# Substitutions in a minibinder against a FkbM family methyltransferase

The target is a FkbM family methyltransferase from Mesorhizobium.

Target sequence: MAFLKELLRKAARNFGYQIQKYPSAEFLSVPVFDLSVQLLMAVRGERLNFIQVGANDGRSGDPLNQYILQYPWYGMLIEPQPDMFAQLCENYASVHDRLIFENVAIANGLSSITMYRGQGKDYPITSVHRRVVTQLAPHDVELLTVPCTTLDALIQKHGMSNVDILQIDAEGYDYDVLKTLNLAATSPLIIQFEHGLITSQEMNGAVRYLSSHGYRVLYGGRQIADTVALHKNFPVMVVNPRA

Starting binder: MSRFPIFDPDDGDQEVELRIRFPPGMSPEDRREARRLIRKLRARRNSLDEQRQIFLQLLELGAIIELYVSYRRRRR

Co-folded model of the target and the binder:
């Protein structure tokens, strides 16, 4: 038994790895996005560059708020709703020197776009897609017309030569937002978007687009409607026993 | 070696977990400290910064940290 295990260990070293007796593996159930971000900071340092699409008011429930406040992140926050945008700027006033604020929507081929805003029981919802609003927040639906640009255009406008993290929460428009970024030119190490409000066809399109540009696409299990794509240059190995 | 993963709703309950391995080059002392740090991670009473510091300390000790994809059974 011991001789065979030692022989297998020697063979594994010859191929750049080792075989260890289980259960040396420790498993933590953590949201994939937060785990990926924390590992990236542990390996590459605390100063990261980010883009957030659909930043809303930047408060409770926002996945980036604590990171932006605690670490020297530099980045761009994009929110089309003028009232939410005003709150967003106020909430980040203490760190505004590290942040770029853009009051626009992200869409391709348009100078402006109409969004629907409705009132639900507990919260309002705004989306480019009427179907999202009529399903989730059907009361007092109003229209909001806002200017548009692309992620590529904003990156160029602000001279952002490196983006580590792209986070998208566009209430069902997430794939259309992703497509405004040329992944060959700008390849964030971590991309996160919410897939719960996009169609299966759009999700398949997103996976193909990301995979063709060197991303491993993961999603956070049955109860989490978030997709995380990790670029091949992400500095932590992703092990998939079925791949 | 190009892989082209396709989103498959029948891949079931995919989960991503943290896997921490101890390569042969870690000293017994470093392995003991790494196990202590892993126990702190499992206790789940860590702030964002405490958790990140634990990851950094594990890497400095020579542990290998990986994102591991696991699959739960969803049929039957």
């Amino acid at each position: 038994m011991a001789f065979l295990k030692e022989l297998l260990r020697k063979a594994a070293r010859n191929f750049g790895y080792q075989i260890q007796k289980y259960p040396s593996a420790e498993f933590l159930s953590v949201p994939v996005f937060d785990l990926s971000v924390q590992l990236l900071m542990a390996v590459r340092g605390e100063r990261l560059n980010f883009i957030q699409v659909g930043a809303n008011d930047g408060r409770s429930g926002d996945p980036l708020n604590q990171y932006i406040l605690q670490y020297p992140w530099y980045g761009m926050l994009i929110e089309p709703q003028p009232d939410m945008f005003a709150q967003l700027c106020e909430n980040y006033a203490s760190v505004h020197d590290r942040l770029i604020f853009e009051n626009v929507a992200i869409a391709n081929g348009l100078s402006s776009i109409t969004m629907y805003r409705g009132q639900g029981k507990d919260y309002p919802i705004t989306s480019v897609h009427r179907r999202v609003v009529t399903q989730l927040a059907p009361h007092d639906v109003e229209l909001l017309t806002v200017p548009c640009t692309t992620l590529d255009a904003l990156i160029q406008k602000h001279g952002m030569s490196n983006v580590d993290i792209l986070q998208i929460d566009a209430e069902g428009y997430d794939y259309d937002v992703l497509k405004t970024l040329n992944l060959a030119a700008t390849s964030p190490l971590i991309i996160q978007f919410e897939h719960g409000l996009i169609t299966s066809q759009e999700m398949n399109g997103a996976v193909r687009y990301l995979s063709s540009h060197g991303y491993r696409v993961l999603y956070g299990g049955r109860q989490i409607a978030d997709t995380v794509a990790l670029h091949k240059n992400f500095p932590v190995m992703v092990v998939n026993p079925r791949a | 070696m190009s892989r082209f993963p396709i989103f498959d709703p029948d891949d079931g309950d995919q989960e991503v977990e943290l896997r921490i391995r101890f390569p042969p080059g870690m000293s017994p002392e470093d392995r003991r400290e790494a196990r202590r740090l892993i126990r702190k991670l499992r206790a789940r009473r860590n702030s964002l910064d405490e958790q990140r510091q634990i990851f950094l300390q594990l890497l400095e000790l020579g542990a290998i940290i990986e994102l591991y994809v696991s699959y739960r059974r969803r049929r039957r």

Every structure and outcome below reflects a computed prediction of the interface, not a laboratory measurement.

## The first strand and the N-terminal loop

Under E17L, the predicted affinity of the binder does not move. In the starting design, which serves as the initial template, this first-strand glutamate lies against target F27. Leucine keeps that contact and extends to target L28 and S29, while elsewhere binder E15 and R31 gain hydrogen bonds and binder Q51 loses its bond to target Q38. The broader nonpolar contact brings no net benefit, and the substitution is not kept.

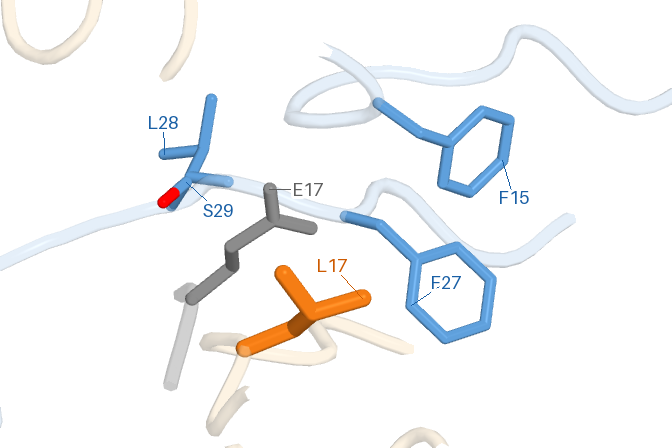
E17L beside target F27, L28 and S29, with the old side chain in gray, the new one in orange and target residues in blue. Only one of the repeated predictions is pictured each time, with dashes for its possible hydrogen bonds; the text goes by what most predictions agree on, which may be fewer bonds.

For the mutant combining F4D, F7Y and R21V, the predicted call is no difference. In the binder's N-terminal loop, F4 rests on target R208, S211 and S212, whereas aspartate finds no lasting partner. Binder Y7 retains the packing on target M203 and Y219 and adds a backbone hydrogen bond to target N204. Strand position 21 has no stable contact as either residue. The changes may each be minor or may cancel, and the template stands.

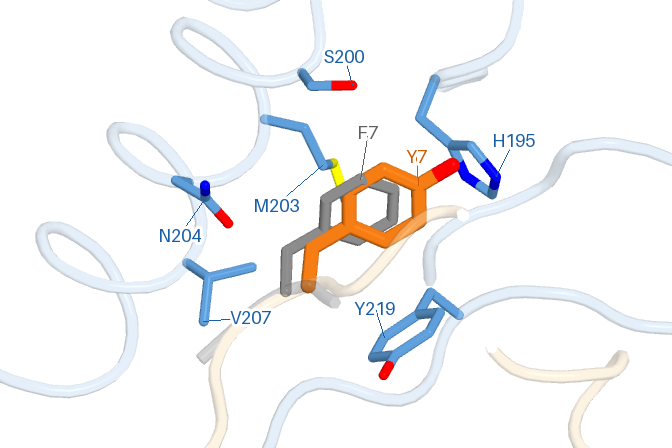
F7Y among target H195, M203, N204 and Y219.

D13M makes predicted binding no different. Neither aspartate nor methionine at this loop position holds a contact with the target, so the added hydrophobic surface appears to go unused. The pose shifts and binder F4 leaves target S211. The template keeps D13.

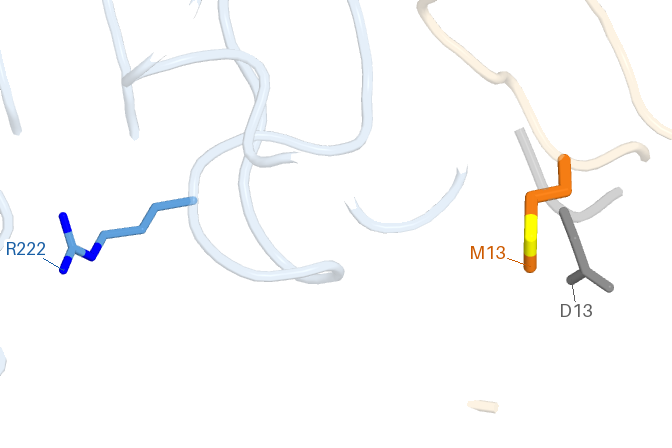
D13M shown with target R222.

As a result of F4W, computed affinity is neither gained nor lost. The larger ring does not keep the contacts that phenylalanine makes with target R208, S211 and S212. Since the mutant carrying F4D also gives them up without a net penalty, this part of the binder loop probably contributes little. F4 remains.

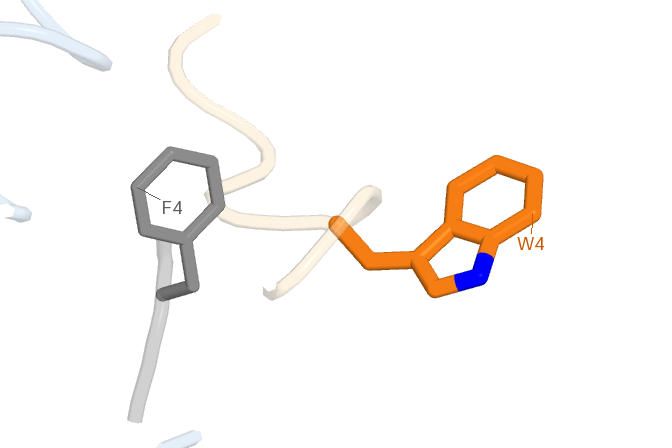
F4W with the old binder laid onto the new pose and no target residue near enough to draw.

## The helices, strands and connecting loops

The binder is next modified through I38K, E66W and R74Y, and its predicted affinity falls sharply. In the template, I38 of the first helix touches target E26, E66 of the second strand lies on target V239, and loop residue R74 sits near the like charge of target R222. Placing lysine near a glutamate and removing a repulsion both look reasonable on paper, yet the mutant cannot be placed reliably on the target. Lost helix packing or the bulk of tryptophan could be responsible, but no substitution can be singled out. All three are discarded.

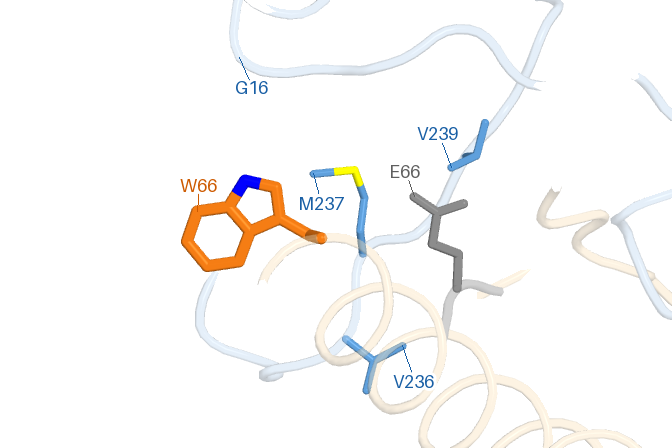
E66W with the mutant laid onto the earlier design's pose, beside target V236, M237 and V239.

Predicted binding under F22H is preserved. Binder F22, in the loop after the first strand, only grazes target Q20, and histidine makes no persistent contact. Elsewhere, binder Q14 gains packing on target L218. In this pose the loop residue seems to have little interface to lose, and the template is unchanged.

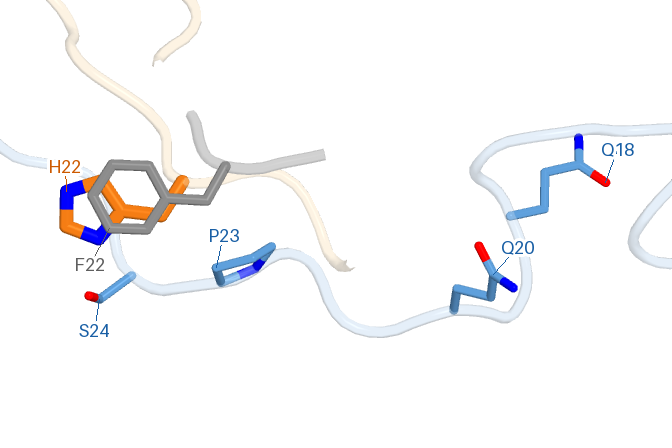
F22H near target Q18, Q20, P23 and S24.

Under L48I, the modelled affinity moves upward. Binder L48, in the second helix, sits against target Q38, Q66 and Y67. Isoleucine keeps these neighbors and also reaches target Y71, while binder E15 gains a hydrogen bond to target S29. The two side chains are equal in size and both nonpolar, so the benefit plausibly comes from shape, with branching nearer the backbone fitting this glutamine and tyrosine surface better. This mutant becomes the template.

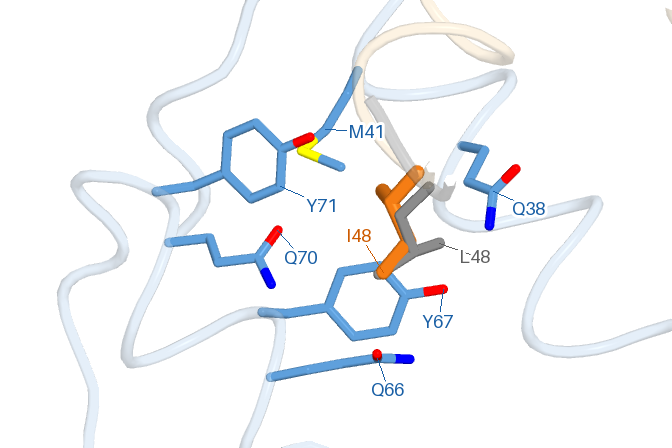
L48I against target Q38, Q66, Y67 and Y71.

For I20K, R21I and R42N together, the predicted call is far worse. In the template, binder I20 pairs its backbone with target E26, and binder R21 brushes target S24 and A25. Binder R42, in the first helix, forms a salt bridge with target E26, bonds to the backbone of target F27 and leans on target L28.

The mutant has no dependable bound structure. Asparagine lacks the reach and charge of arginine, and lysine may unsettle a strand position that was nonpolar, but these effects cannot be separated. The L48I template is retained.

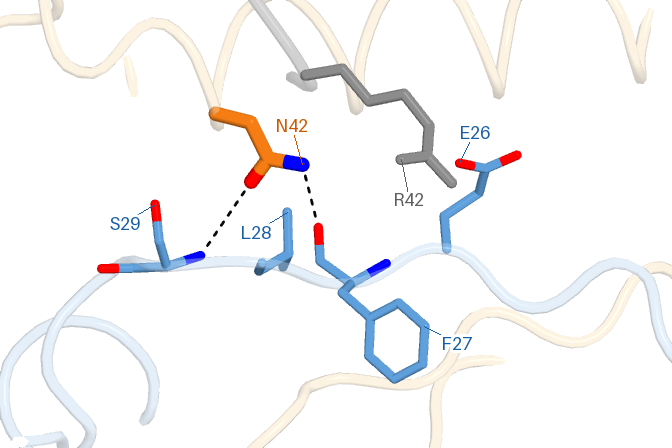
R42N alongside target E26, F27, L28 and S29.

The combination of I6E, I20V and F55Y makes predicted binding stronger. Binder loop residue I6 has only a glancing contact with target N204, and glutamate has none that lasts. Binder V20 preserves the backbone pairing with target E26, and binder Y55, in the second helix, covers target L35, Q38 and L39 as phenylalanine does.

The substituted sites therefore explain little. Elsewhere, binder F22 now pairs its backbone with target S24 and touches target E26, and binder L67 meets target V236, although binder F7 leaves target H195. The longer backbone pairing may account for the gain, but no single substitution can take credit. All three enter the template.

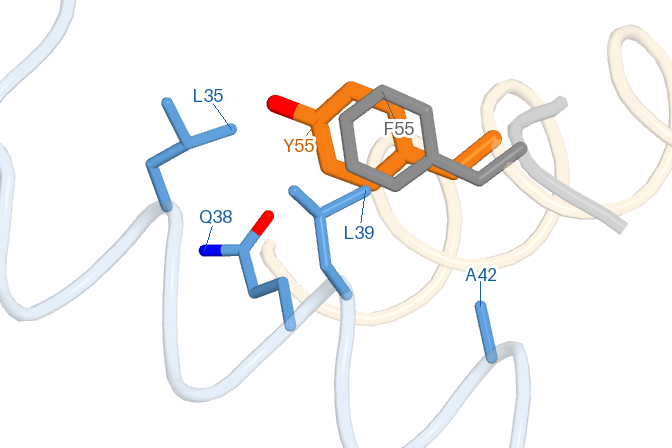
F55Y over target L35, Q38, L39 and A42.

As a result of L59R, predicted affinity toward the target is gained. Leucine at this second-helix position scarcely reaches target V43. Arginine packs against that residue and donates a hydrogen bond to the backbone of target A42. A long side chain with a polar tip seems suited to the end of a target helix, where backbone carbonyls are often available.

The pose also shifts, so the benefit may not be wholly local. Binder Q14 gains a bond to the backbone of target V217, for example, while binder Q51 loses its packing on target Q38. R59 is carried forward.

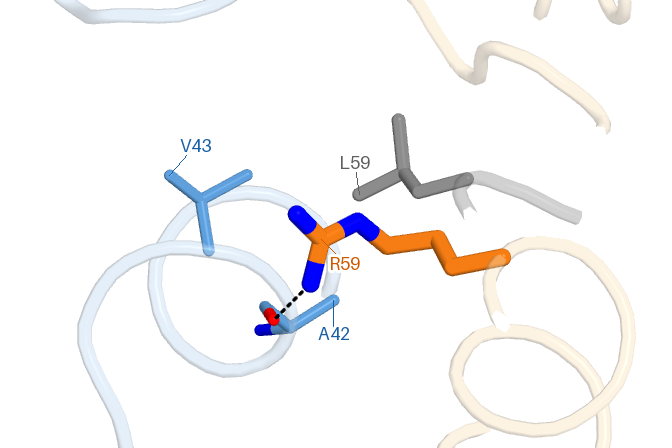
L59R next to target A42 and V43.

Through F22Y the binder acquires a hydroxyl group, and its computed affinity rises. Binder Y22 keeps the backbone pairing with target S24 and the packing on target S24 and E26, but no longer touches target A25. The hydroxyl has no evident target partner, so local contacts do not explain the result.

Farther away, binder F4 meets target R208 and binder F7 engages target H195 and N204, while the salt bridge from binder R42 to target E26 is lost. The earlier, neutral F22H comes from a template without the pairing to target S24, which prevents a direct comparison of histidine and tyrosine. F22Y joins the template.

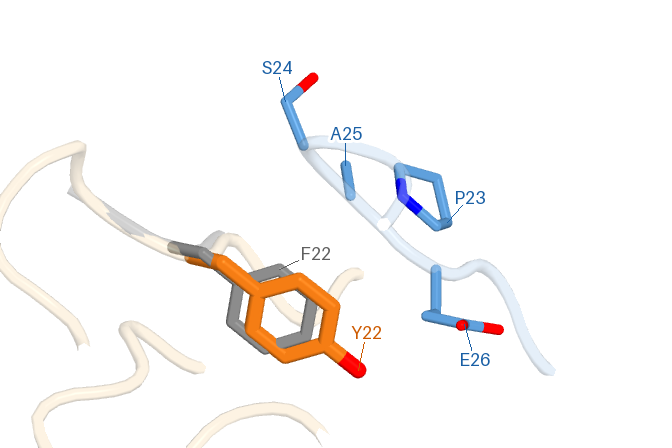
F22Y beside target P23, S24, A25 and E26.

## The second strand and the surrounding contacts

Modelled binding under L67I is impaired. In the current template, binder L67 nestles among target L35, S36, L230 and M237, and its backbone pairs with target V236 and V238. Isoleucine instead touches target L39, F234 and V238 and pairs with target M237 and V239, the strand register of the starting design. Binder Q14 also loses its hold on target V217 and L218.

Branching near the backbone probably fits this site poorly in the template's register, although the same exchange is favorable at binder position 48. L67 stays.

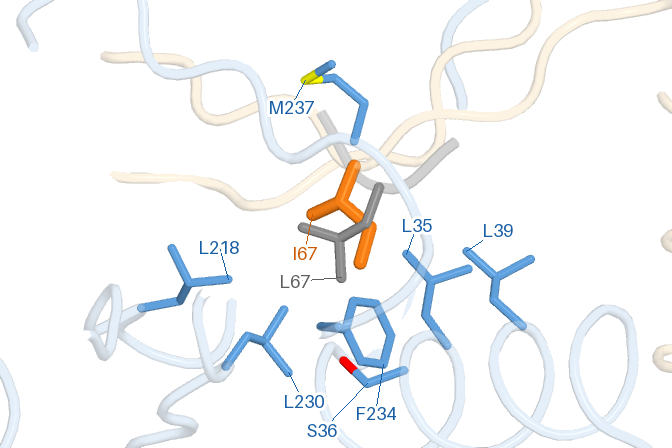
L67I among target L35, S36, L39, L230, F234 and M237.

Under F7Y alone, the expected affinity does not move. Binder F7 lies against target H195, M203 and Y219, with a backbone hydrogen bond to target N204. Tyrosine bonds to target H195 instead and packs with target M203, V207 and Y219. This looks like an even trade and agrees with the earlier mutant containing F7Y, suggesting that either ring serves. The template keeps phenylalanine.

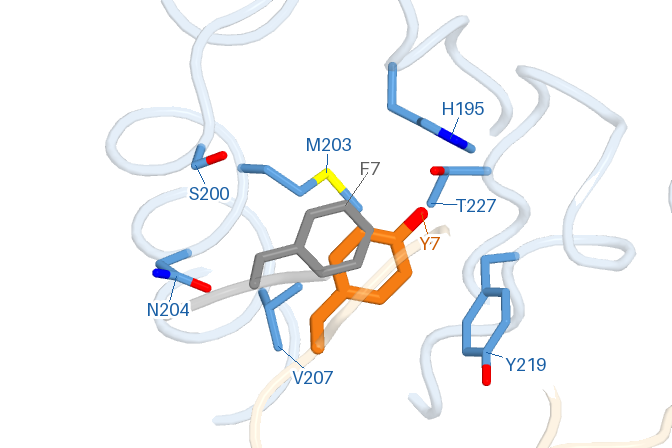
F7Y surrounded by target H195, M203, N204, V207 and Y219.

For E17N, D49N and E66D together, the predicted call is much worse. In the binder's first strand, N17 loses target F27, keeps target L28 and bonds to the backbone of target S29. In the second helix, N49 preserves the hydrogen bond to target Y71. In the second strand, D66 contacts target M237, whereas glutamate contacts target V238.

Binder Q14 also loses its bond to target V217, and binder R59 and L67 lose packing on target A42 and S36, respectively. Shorter side chains on both strands may disturb how the binder sits, but the contacts do not clearly account for so large a loss or assign it to one substitution. None is adopted.

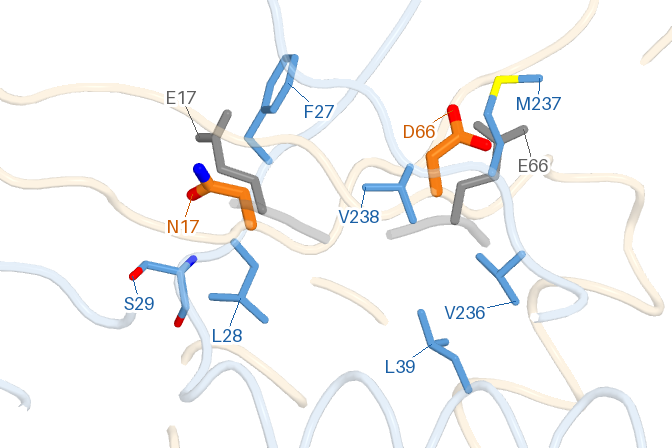
E17N and E66D with target F27, L28, S29, M237 and V238.

Q51R makes computed binding no different. Binder Q51, in the second helix, makes only marginal contact with target Q38, whereas arginine forms a salt bridge with target D34. Binder Y22 also gains a hydrogen bond to target E26. The cost of desolvating and ordering these groups may offset their attraction, and the substitution is not kept.

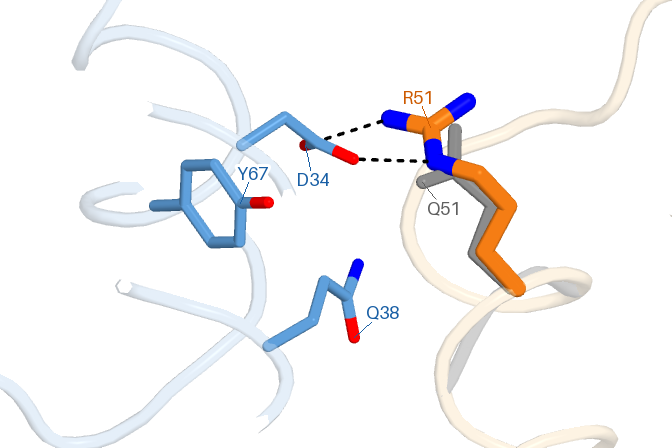
Q51R near target D34, Q38 and Y67.

## The interface as a whole

The best design is the template established by F22Y. It carries I6E, I20V, F22Y, L48I, F55Y and L59R, has a confidently modelled interface, and is predicted to bind far better than the starting design.

Final binder: MSRFPEFDPDDGDQEVELRVRYPPGMSPEDRREARRLIRKLRARRNSIDEQRQIYLQLRELGAIIELYVSYRRRRR

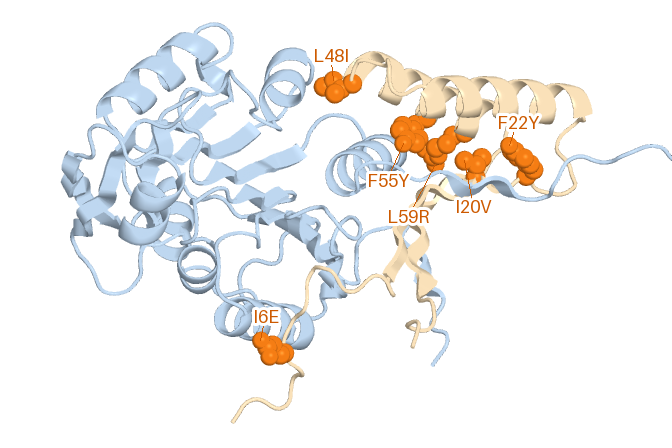
The final complex, with the target in pale blue, the binder in pale orange and side chains that differ from the start as orange spheres.

The predictions favor a binder that pairs backbones with both ends of the target chain. Binder L18, V20 and Y22 pair with target L28, E26 and S24, supported by first-helix arginines, with binder R35 at target E26 and binder R42 on target L28. Tyrosine is preferred to phenylalanine at binder position 22. Binder L67 and V69 pair along target V236 to N240 and supply nonpolar packing, with leucine preferred to isoleucine at 67.

On the binder's second helix, the predictions favor isoleucine at 48 against target Y67 and Y71, and arginine at 59 reaching the backbone of target A42. Every template also keeps an aromatic ring at 55 over target L35 and L39. In the binder's N-terminal loop, either phenylalanine or tyrosine suits position 7, while added hydrophobic bulk at 4 or 13 brings no predicted gain. Neither does leucine at 17 or a new salt bridge from 51.

Besides L67I, the changes to avoid are known only as groups: I38K with E66W and R74Y, I20K with R21I and R42N, and E17N with D49N and E66D. Each group alters a pairing strand, so the predictions favor caution with changes of charge or size along those strands.